# Tuning a minibinder against a Methanomicrobia GYD domain-containing protein

The target is a GYD domain-containing protein from Methanomicrobia.

Target sequence: MGIYLMLSTLTTEGRKVVRDKPEKIEEVTEEAEKMGVKVISQYALLGPYDFMNILKAESEEVIMKLAIELTAGGKMEVLTLPAIHIDEYLERMKK

Starting minibinder: SEREEERLIVFSMFLQNVPYLVRMAREAAENGESEEEFRREVERFFEELIKEVKNEKIRKLAEEAMPKMIELYVEKFRKLKEEKERRKSS

Predicted complex (target, then binder):
């Protein structure tokens, strides 16, 4: 139900994995979807973060578990932000 | 709604602390801490975090959500210890 922006930073270990087995990125997406998180879009970034994902999750617990699992794997750290589409945000401000 | 915005603010607080608390769980598992020792550390962290919240409605929502958040980290701690034991036996 909710929309989230997830910013990822690869660790040294994560960079080795991406270099040696780039298909692992797709496996992370598949695992997230098995946990009940829909990956809406995904970008590689050119800056202090390595990846950005727009996610849709059915519950807050699901997104917390995903954030914990991804970070605990030791290959990346994630910063996750609840997000509201700008049109929806502006409608709320008008009321 | 105002209540939905308040819930999102509380949830953002919890999401922001994932990297720190996961590191704490990994270190605790490596150091051989008991589940009860780790639970107390997480409880103290959240208690200190919530003390900083000035808005009463936000604070109450955080207090209501805190027990479940603690449980998520304790569950992860437990799995990290189990994974360490499996590596030793393989």
């Amino acid at each position: 139900m909710g929309i989230y922006l997830m910013l990822s930073t690869l660790t040294t270990e994560g960079r080795k994995v991406v270099r040696d087995k780039p298909e692992k990125i797709e496996e992370v997406t598949e695992e997230a979807e098995k946990m009940g998180v829909k990956v809406i879009s995904q970008y590689a970034l050119l800056g202090p973060y390595d990846f950005m994902n727009i996610l849709k999750a059915e519950s807050e617990e699901v997104i917390m578990k995903l954030a914990i699992e991804l970070t605990a794997g030791g290959k990346m750290e994630v910063l996750t932000l609840p997000a509201i589409h700008i049109d929806e945000y502006l409608e709320r401000m008008k009321k | 709604s105002e209540r939905e915005e308040e819930r999102l603010i509380v949830f953002s607080m919890f999401l922001q602390n994932v990297p720190y608390l996961v590191r704490m769980a990994r270190e605790a598992a490596e150091n051989g801490e008991s589940e009860e020792e780790f639970r107390r550390e997480v409880e103290r962290f959240f208690e200190e975090l919530i003390k900083e919240v000035k808005n009463e409605k936000i604070r109450k929502l955080a207090e209501e959500a805190m027990p479940k958040m603690i449980e998520l980290y304790v569950e992860k701690f437990r799995k990290l210890k189990e994974e360490k034991e499996r590596r030793k036996s393989s």

Every structure and binding verdict here comes from computation, with nothing measured.

## Round 1: Leu8Ala, Lys76Trp

Binder Leu8 rests on target Ile84, while Lys76 lies against target Ile68, Glu69 and Ala72 and forms a salt bridge with Glu69. On a quick pass, the pair seems to hurt predicted binding badly, so the starting design remains the parent, the best so far.

Ala8 only grazes target Pro82, and Trp76 loses Glu69. Giving up both a hydrophobic contact and a charge pair probably explains the drop.

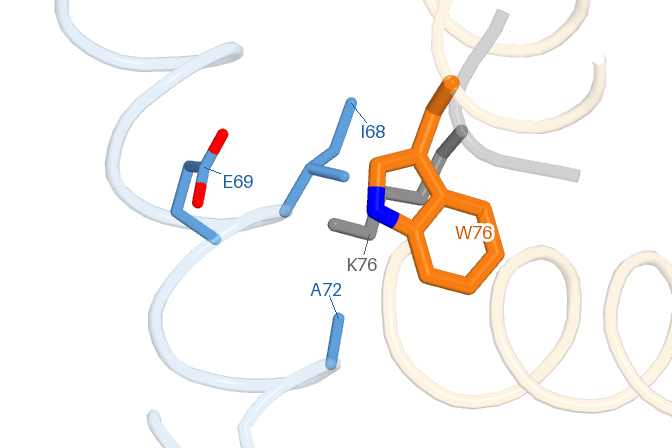
Lys76Trp near target Ile68, Glu69 and Ala72, with the old side chain gray, the new one orange and target residues blue. Throughout, dashed lines are the polar contacts of just the one model drawn; the text goes by what most predictions agree on, which may be fewer bonds.

## Round 2: Phe11Tyr, Val18Thr

Binder Phe11 sits against target Tyr4, Glu60, Ile63 and Met64, and Val18 against target Met64, Ala67 and Ile68. If the binder takes on both mutations, its engagement is predicted to be impaired.

Tyr11 loses Tyr4 and Ile63, and Thr18 loses Met64. Each adds a hydroxyl, likely a poor match for this mostly greasy surface.

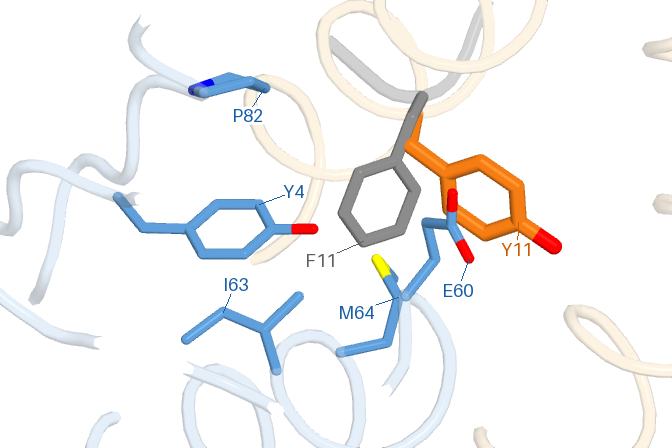
Phe11Tyr among target Tyr4, Glu60, Ile63 and Met64.

## Round 3: Glu4Gln, Arg7Tyr

Early in the binder's first helix, Glu4 pairs with target Arg92 and Arg7 brushes target Glu60. Predicted affinity decreases relative to the parent.

Tyr7 settles against Glu60, but neutral Gln4 cannot keep the salt bridge, and binder Arg23 loses its own with target Glu77. The lost charge pairs may outweigh the new packing.

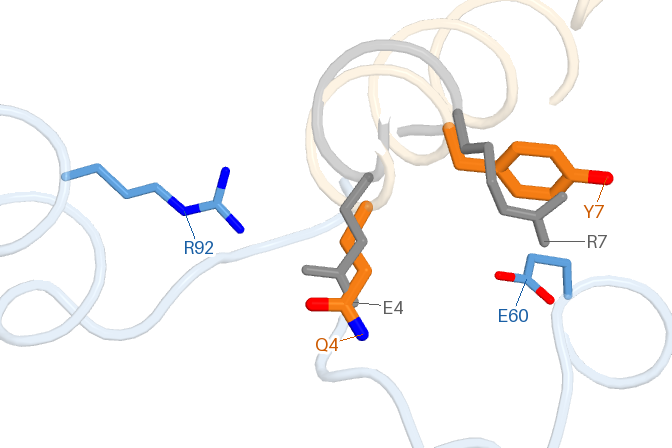
Glu4Gln and Arg7Tyr with target Glu60 and Arg92.

## Round 4: Leu15Tyr, Leu72Pro

Binder Leu15 touches target Tyr4, Met64, Thr80 and Pro82. Leu72, in the third helix, covers target Met64, Lys65 and Ile68. What happens to predicted binding is that it goes down sharply.

Tyr15 hydrogen-bonds to the backbone of target Glu60, but binder Phe11 loses most of its packing and Pro72 loses Ile68. The larger ring may crowd its neighbor, and proline probably strains the helix.

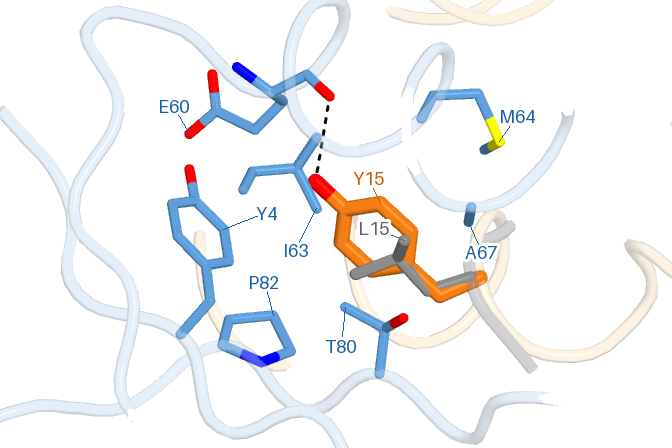
Leu15Tyr amid target Tyr4, Glu60, Ile63, Met64, Thr80 and Pro82.

## Round 5: Phe11Leu, Glu56Pro

Binder Phe11 lies on target Tyr4, Glu60, Ile63 and Met64, while Glu56 has no lasting target contact. Modelled binding improves over the parent, and both mutations carry forward.

Leu11 keeps those partners and adds target Pro82, though binder Val18 and Tyr73 slip off Met64. Leucine may fit this hydrophobic patch better than a flat ring. Pro56 stays off the target but could stiffen the start of the third helix, so the credit cannot be assigned.

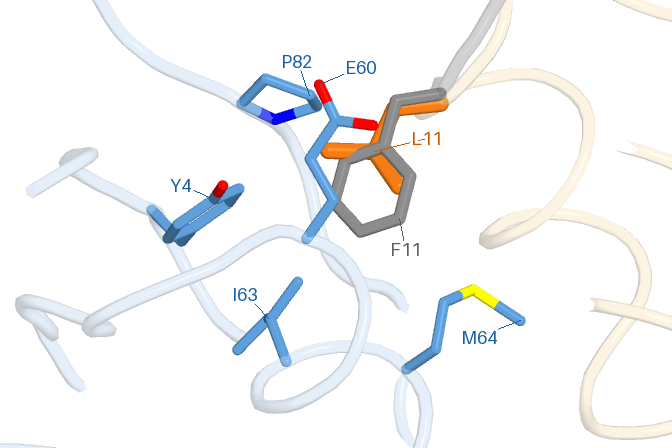
Phe11Leu with target Tyr4, Glu60, Ile63, Met64 and Pro82.

## Round 6: Phe14Ser, Leu15Met, Tyr73Trp

Binder Phe14 and Leu15 share target Met64, Leu15 also reaches target Thr80 and Pro82, and Tyr73 meets target Ile68. At first pass, the trio seems to hurt predicted binding severely.

No reliable bound arrangement emerges. Serine removes a hydrophobic ring beside Met64, a plausible cause, though the other two mutations may contribute.

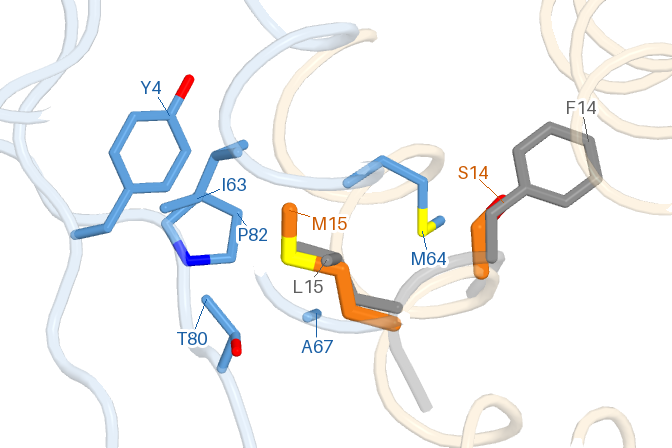
Leu15Met and Phe14Ser near target Met64, Thr80 and Pro82.

## Round 7: Val18Leu, Lys68Phe, Lys79His

Binder Val18 contacts target Ala67 and Ile68, Lys68 pairs with target Glu61, and Lys79 skims target Glu69. With these mutations, engagement is expected to be heavily impaired.

The complex is too uncertain to read. Leucine may overfill valine's space, and phenylalanine cannot form a salt bridge.

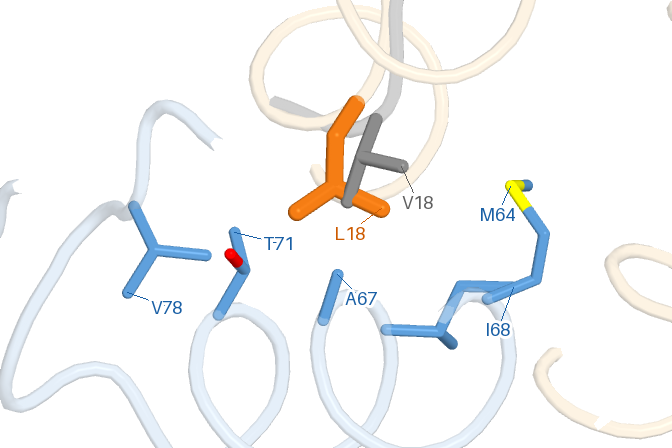
Val18Leu, overlaid on the parent's pose, near target Ala67 and Ile68.

## Round 8: Gln16Met, Tyr73Asn, Lys76Ala

Binder Gln16 grazes target Leu79. Tyr73 and Lys76 both lean on target Ile68, with Lys76 also reaching target Ala72 and Glu69. Computed affinity decreases steeply against the parent.

Met16 adds nothing, and Asn73 and Ala76 hardly reach Ile68. Binder Lys79 takes over the Glu69 salt bridge, which suggests that charge pairing cannot make up for the lost packing.

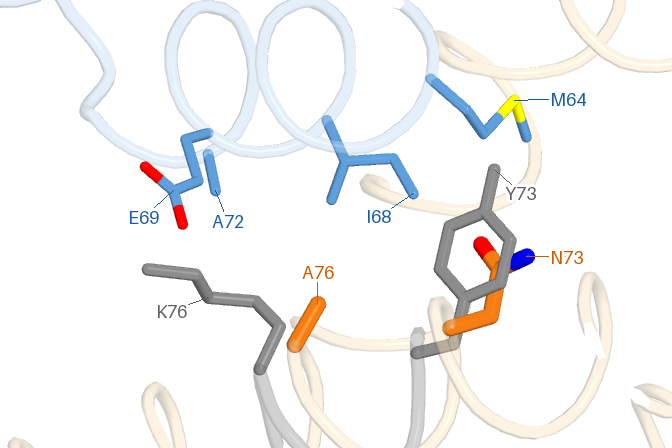
Lys76Ala and Tyr73Asn near target Ile68, Glu69 and Ala72.

## Round 9: Leu15Ala, Lys68Ile, Met69Phe

Binder Leu15 and Met69 both touch target Met64, and Lys68 pairs with target Glu61. Predicted binding goes down a long way.

The binder finds no dependable placement. Alanine probably leaves a gap at the interface's center, while isoleucine forfeits the charge pair.

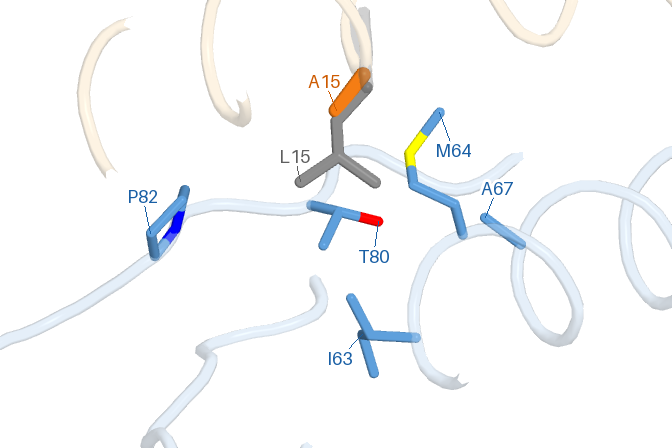
Leu15Ala with target Met64, Thr80 and Pro82.

## Round 10: Leu11Ile, Val22Glu, Tyr73Val

Binder Leu11 fills the patch around target Tyr4 and Met64, Val22 meets target Ile68, Thr71 and Ala72, and Tyr73 shares Ile68. Modelled binding deteriorates greatly versus the parent.

Ile11 keeps only target Glu60, and Val73 scarcely reaches Ile68. Glu22 hydrogen-bonds to the backbone of target Gly73 but leaves Ile68 and Ala72. Thinner hydrophobic packing is the likely cost.

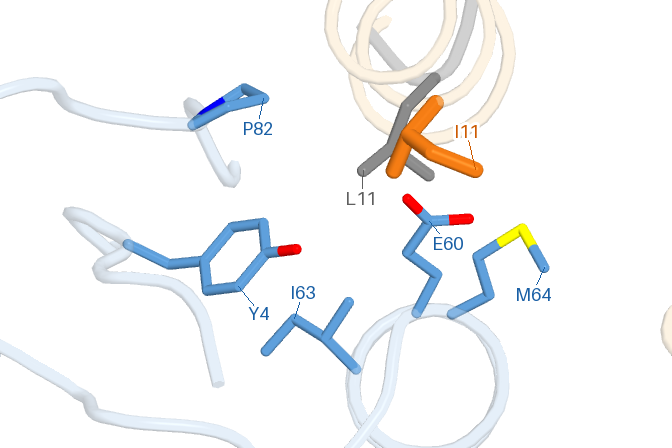
Leu11Ile beside target Tyr4, Glu60, Ile63, Met64 and Pro82.

## Round 11: Glu5Leu, Leu8Met, Phe14Tyr

Binder Glu5 has no regular target partner, Leu8 rests on target Pro82 and Ile84, and Phe14 on target Met64. On a quick pass, these seem to help predicted binding, and the variant becomes the parent.

Met8 and Tyr14 keep the same partners, and Leu5 brushes target Ile84 and Arg92. Flexible methionine may settle more snugly, but the contacts change too little to explain the gain.

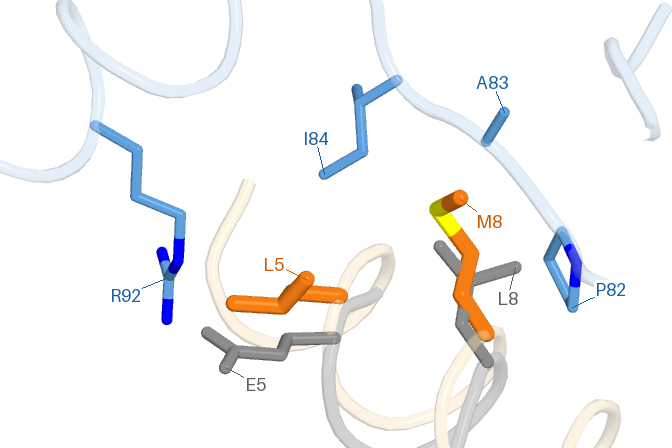
Leu8Met and Glu5Leu near target Pro82, Ile84 and Arg92.

## Round 12: Val53Ile, Glu82Ala

Neither binder Val53, in a loop, nor Glu82, in the third helix, holds a target contact. With both mutations, engagement is predicted to be preserved, and the parent stays.

Both replacements remain off the target, probably why little changes. Binder Gln16 gains packing against target Leu79 without evident benefit.

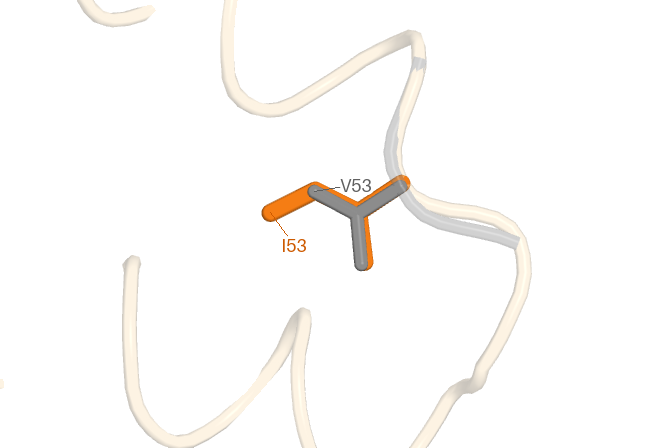
Val53Ile, with no target residue close enough to draw.

## Round 13: Ala65Lys, Ile70Val

Binder Ala65 and Ile70, in the third helix, make no consistent target contact. Predicted affinity is maintained relative to the parent, so neither mutation is kept.

Val70 stays clear, while Lys65 gains a salt bridge to target Glu60. If exposed to water, such a pair may be worth little.

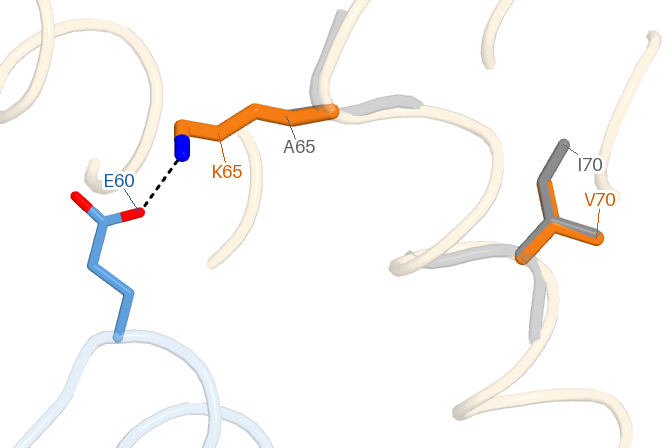
Ala65Lys and Ile70Val with target Glu60.

## Round 14: Arg26His, Tyr73Lys

Binder Arg26 hydrogen-bonds to the backbone of target Thr71, and Tyr73 lies against target Ile68. Computed binding goes down drastically.

No trustworthy pose results. Histidine may be too short for that hydrogen bond, and lysine swaps a ring for a charge beside hydrophobic Ile68.

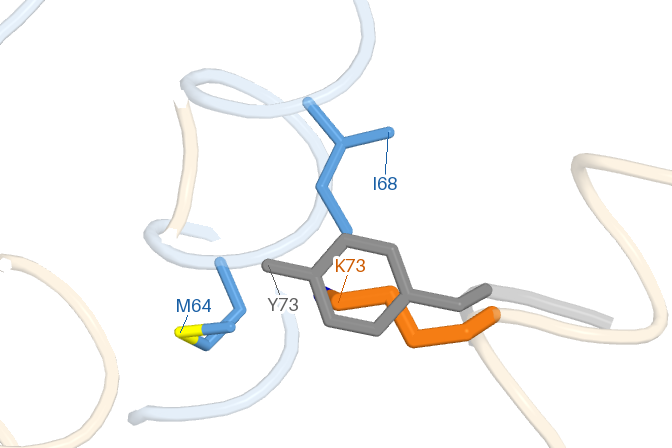
Tyr73Lys, overlaid on the parent's pose, near target Met64 and Ile68.

## Round 15: Glu4Asp, Leu5Ile

By now binder Glu4 has no stable target contact, and Leu5 only skims target Ile84 and Arg92. Modelled binding holds steady versus the parent, which is retained.

Ile5 lies against Arg92 and Asp4 grazes it, while binder Leu72 loses target Ile68. The interface's edge apparently tolerates conservative swaps.

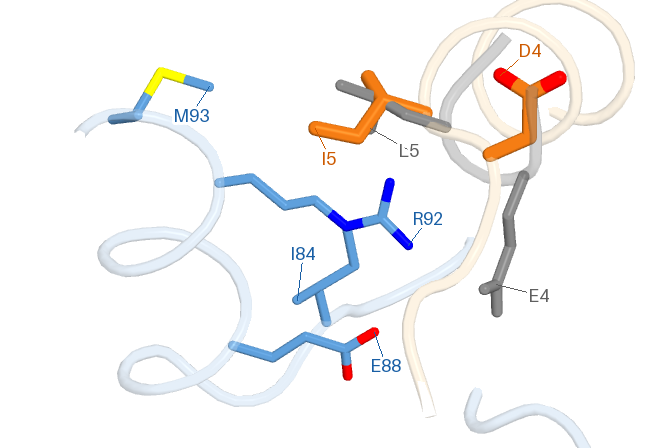
Leu5Ile and Glu4Asp near target Ile84 and Arg92.

## Round 16: Glu6Asn, Ile9Arg, Ser34Thr

Binder Glu6 and Ile9, in the first helix, and Ser34, in a loop, have no persistent target partners. At a glance, the set seems binding-neutral in the prediction, and the parent stands.

The replacements also stay off the target, which likely explains the tolerance, although binder Leu72 and Lys76 lose a little packing.

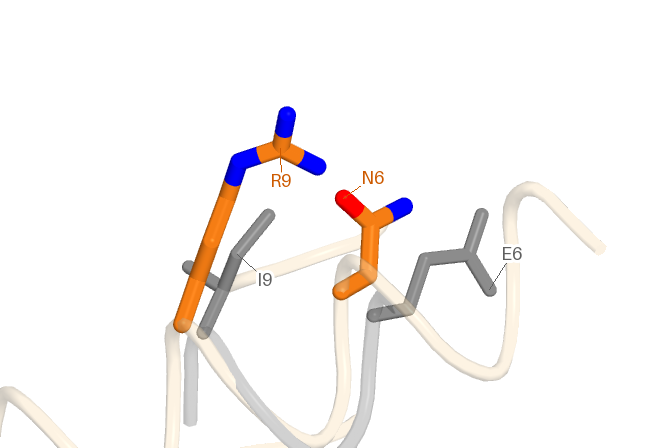
Glu6Asn and Ile9Arg, with no target residue near enough to show.

## Round 17: Leu5Asp, Leu72Ile, Lys76Arg

Binder Leu5 brushes target Ile84 and Arg92, Leu72 covers target Met64, Lys65 and Ile68, and Lys76 pairs with target Glu69. If the binder takes on all three, its engagement is predicted to be strongly impaired.

Asp5 gains a salt bridge to Arg92, and Arg76 keeps the Glu69 bridge, though not the packing there. Ile72 loses Met64, so its earlier branching is one suspect.

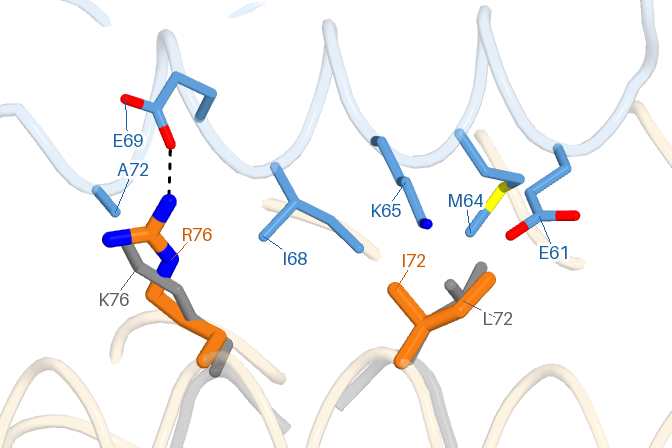
Lys76Arg and Leu72Ile with target Met64, Lys65, Ile68 and Glu69.

## Round 18: Leu15Val, Val18Ala, Tyr73His

Binder Leu15 touches target Tyr4, Met64, Thr80 and Pro82, while Val18 and Tyr73 share target Ile68. Expected affinity decreases sharply from the parent's.

The model cannot place the binder with confidence. All three side chains shrink, probably hollowing out the hydrophobic interface.

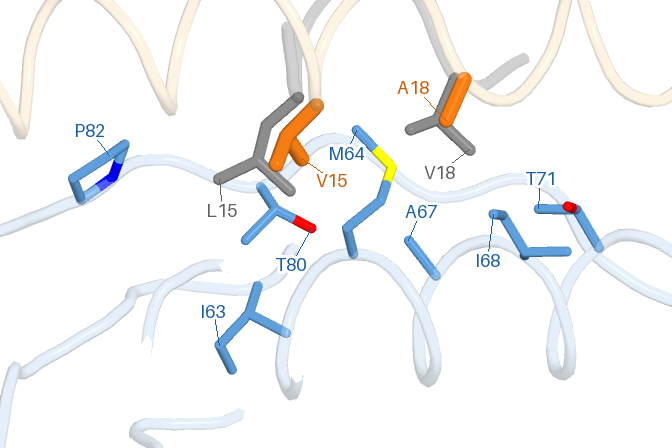
Leu15Val and Val18Ala near target Met64, Ala67, Ile68 and Pro82.

## Round 19: Leu15Arg, Arg26Lys

Binder Leu15 occupies the patch around target Met64, and Arg26 bonds to the backbone of target Thr71. Predicted binding goes far down.

There is no convincing complex. Arg15 would put a charge in a largely nonpolar site, likely costlier than the conservative change at 26.

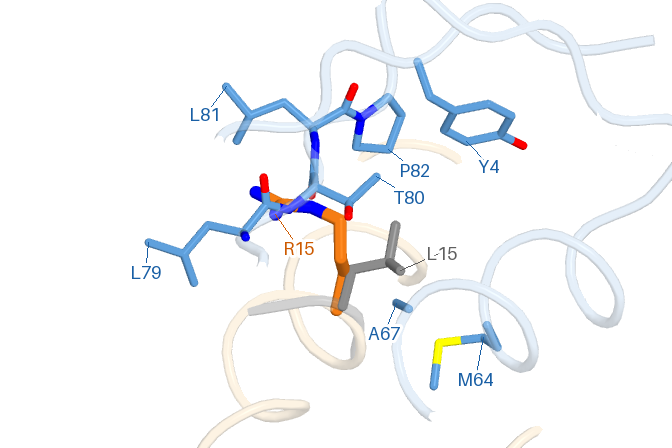
Leu15Arg, overlaid on the parent's pose, near target Tyr4, Met64, Thr80 and Pro82.

## The best design and what the target wants

The best design comes from round 11: SERELERMIVLSMYLQNVPYLVRMAREAAENGESEEEFRREVERFFEELIKEVKNPKIRKLAEEAMPKMIELYVEKFRKLKEEKERRKSS

It carries Glu5Leu, Leu8Met, Phe11Leu, Phe14Tyr and Glu56Pro, and is predicted to bind far better than the start, with a confidently modelled interface.

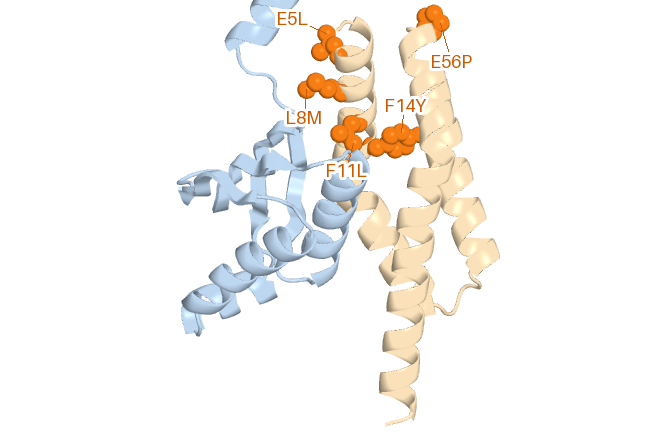
The final complex, with the target pale blue, the binder pale orange and side chains that differ from the start as orange spheres.

The predictions favor a well-fitted hydrophobic face over target Tyr4, Met64, Ile68 and Pro82. On the binder's first helix, that means leucine at 11 and 15, valine at 18 and 22, methionine at 8 and an aromatic ring at 14. The third helix adds Met69, Leu72 and Tyr73. Around this face, the favored design keeps binder Lys68 and Lys76 paired with target Glu61 and Glu69, and Arg26 bonded to the backbone of target Thr71.

Mutations always came in groups, so individual blame is inferred. Still, every variant that replaces binder Leu15, Leu72, Tyr73 or Lys76 is predicted to bind much worse. The predictions argue against shrinking or charging the central side chains, putting proline mid-helix, or trading packing for an extra salt bridge.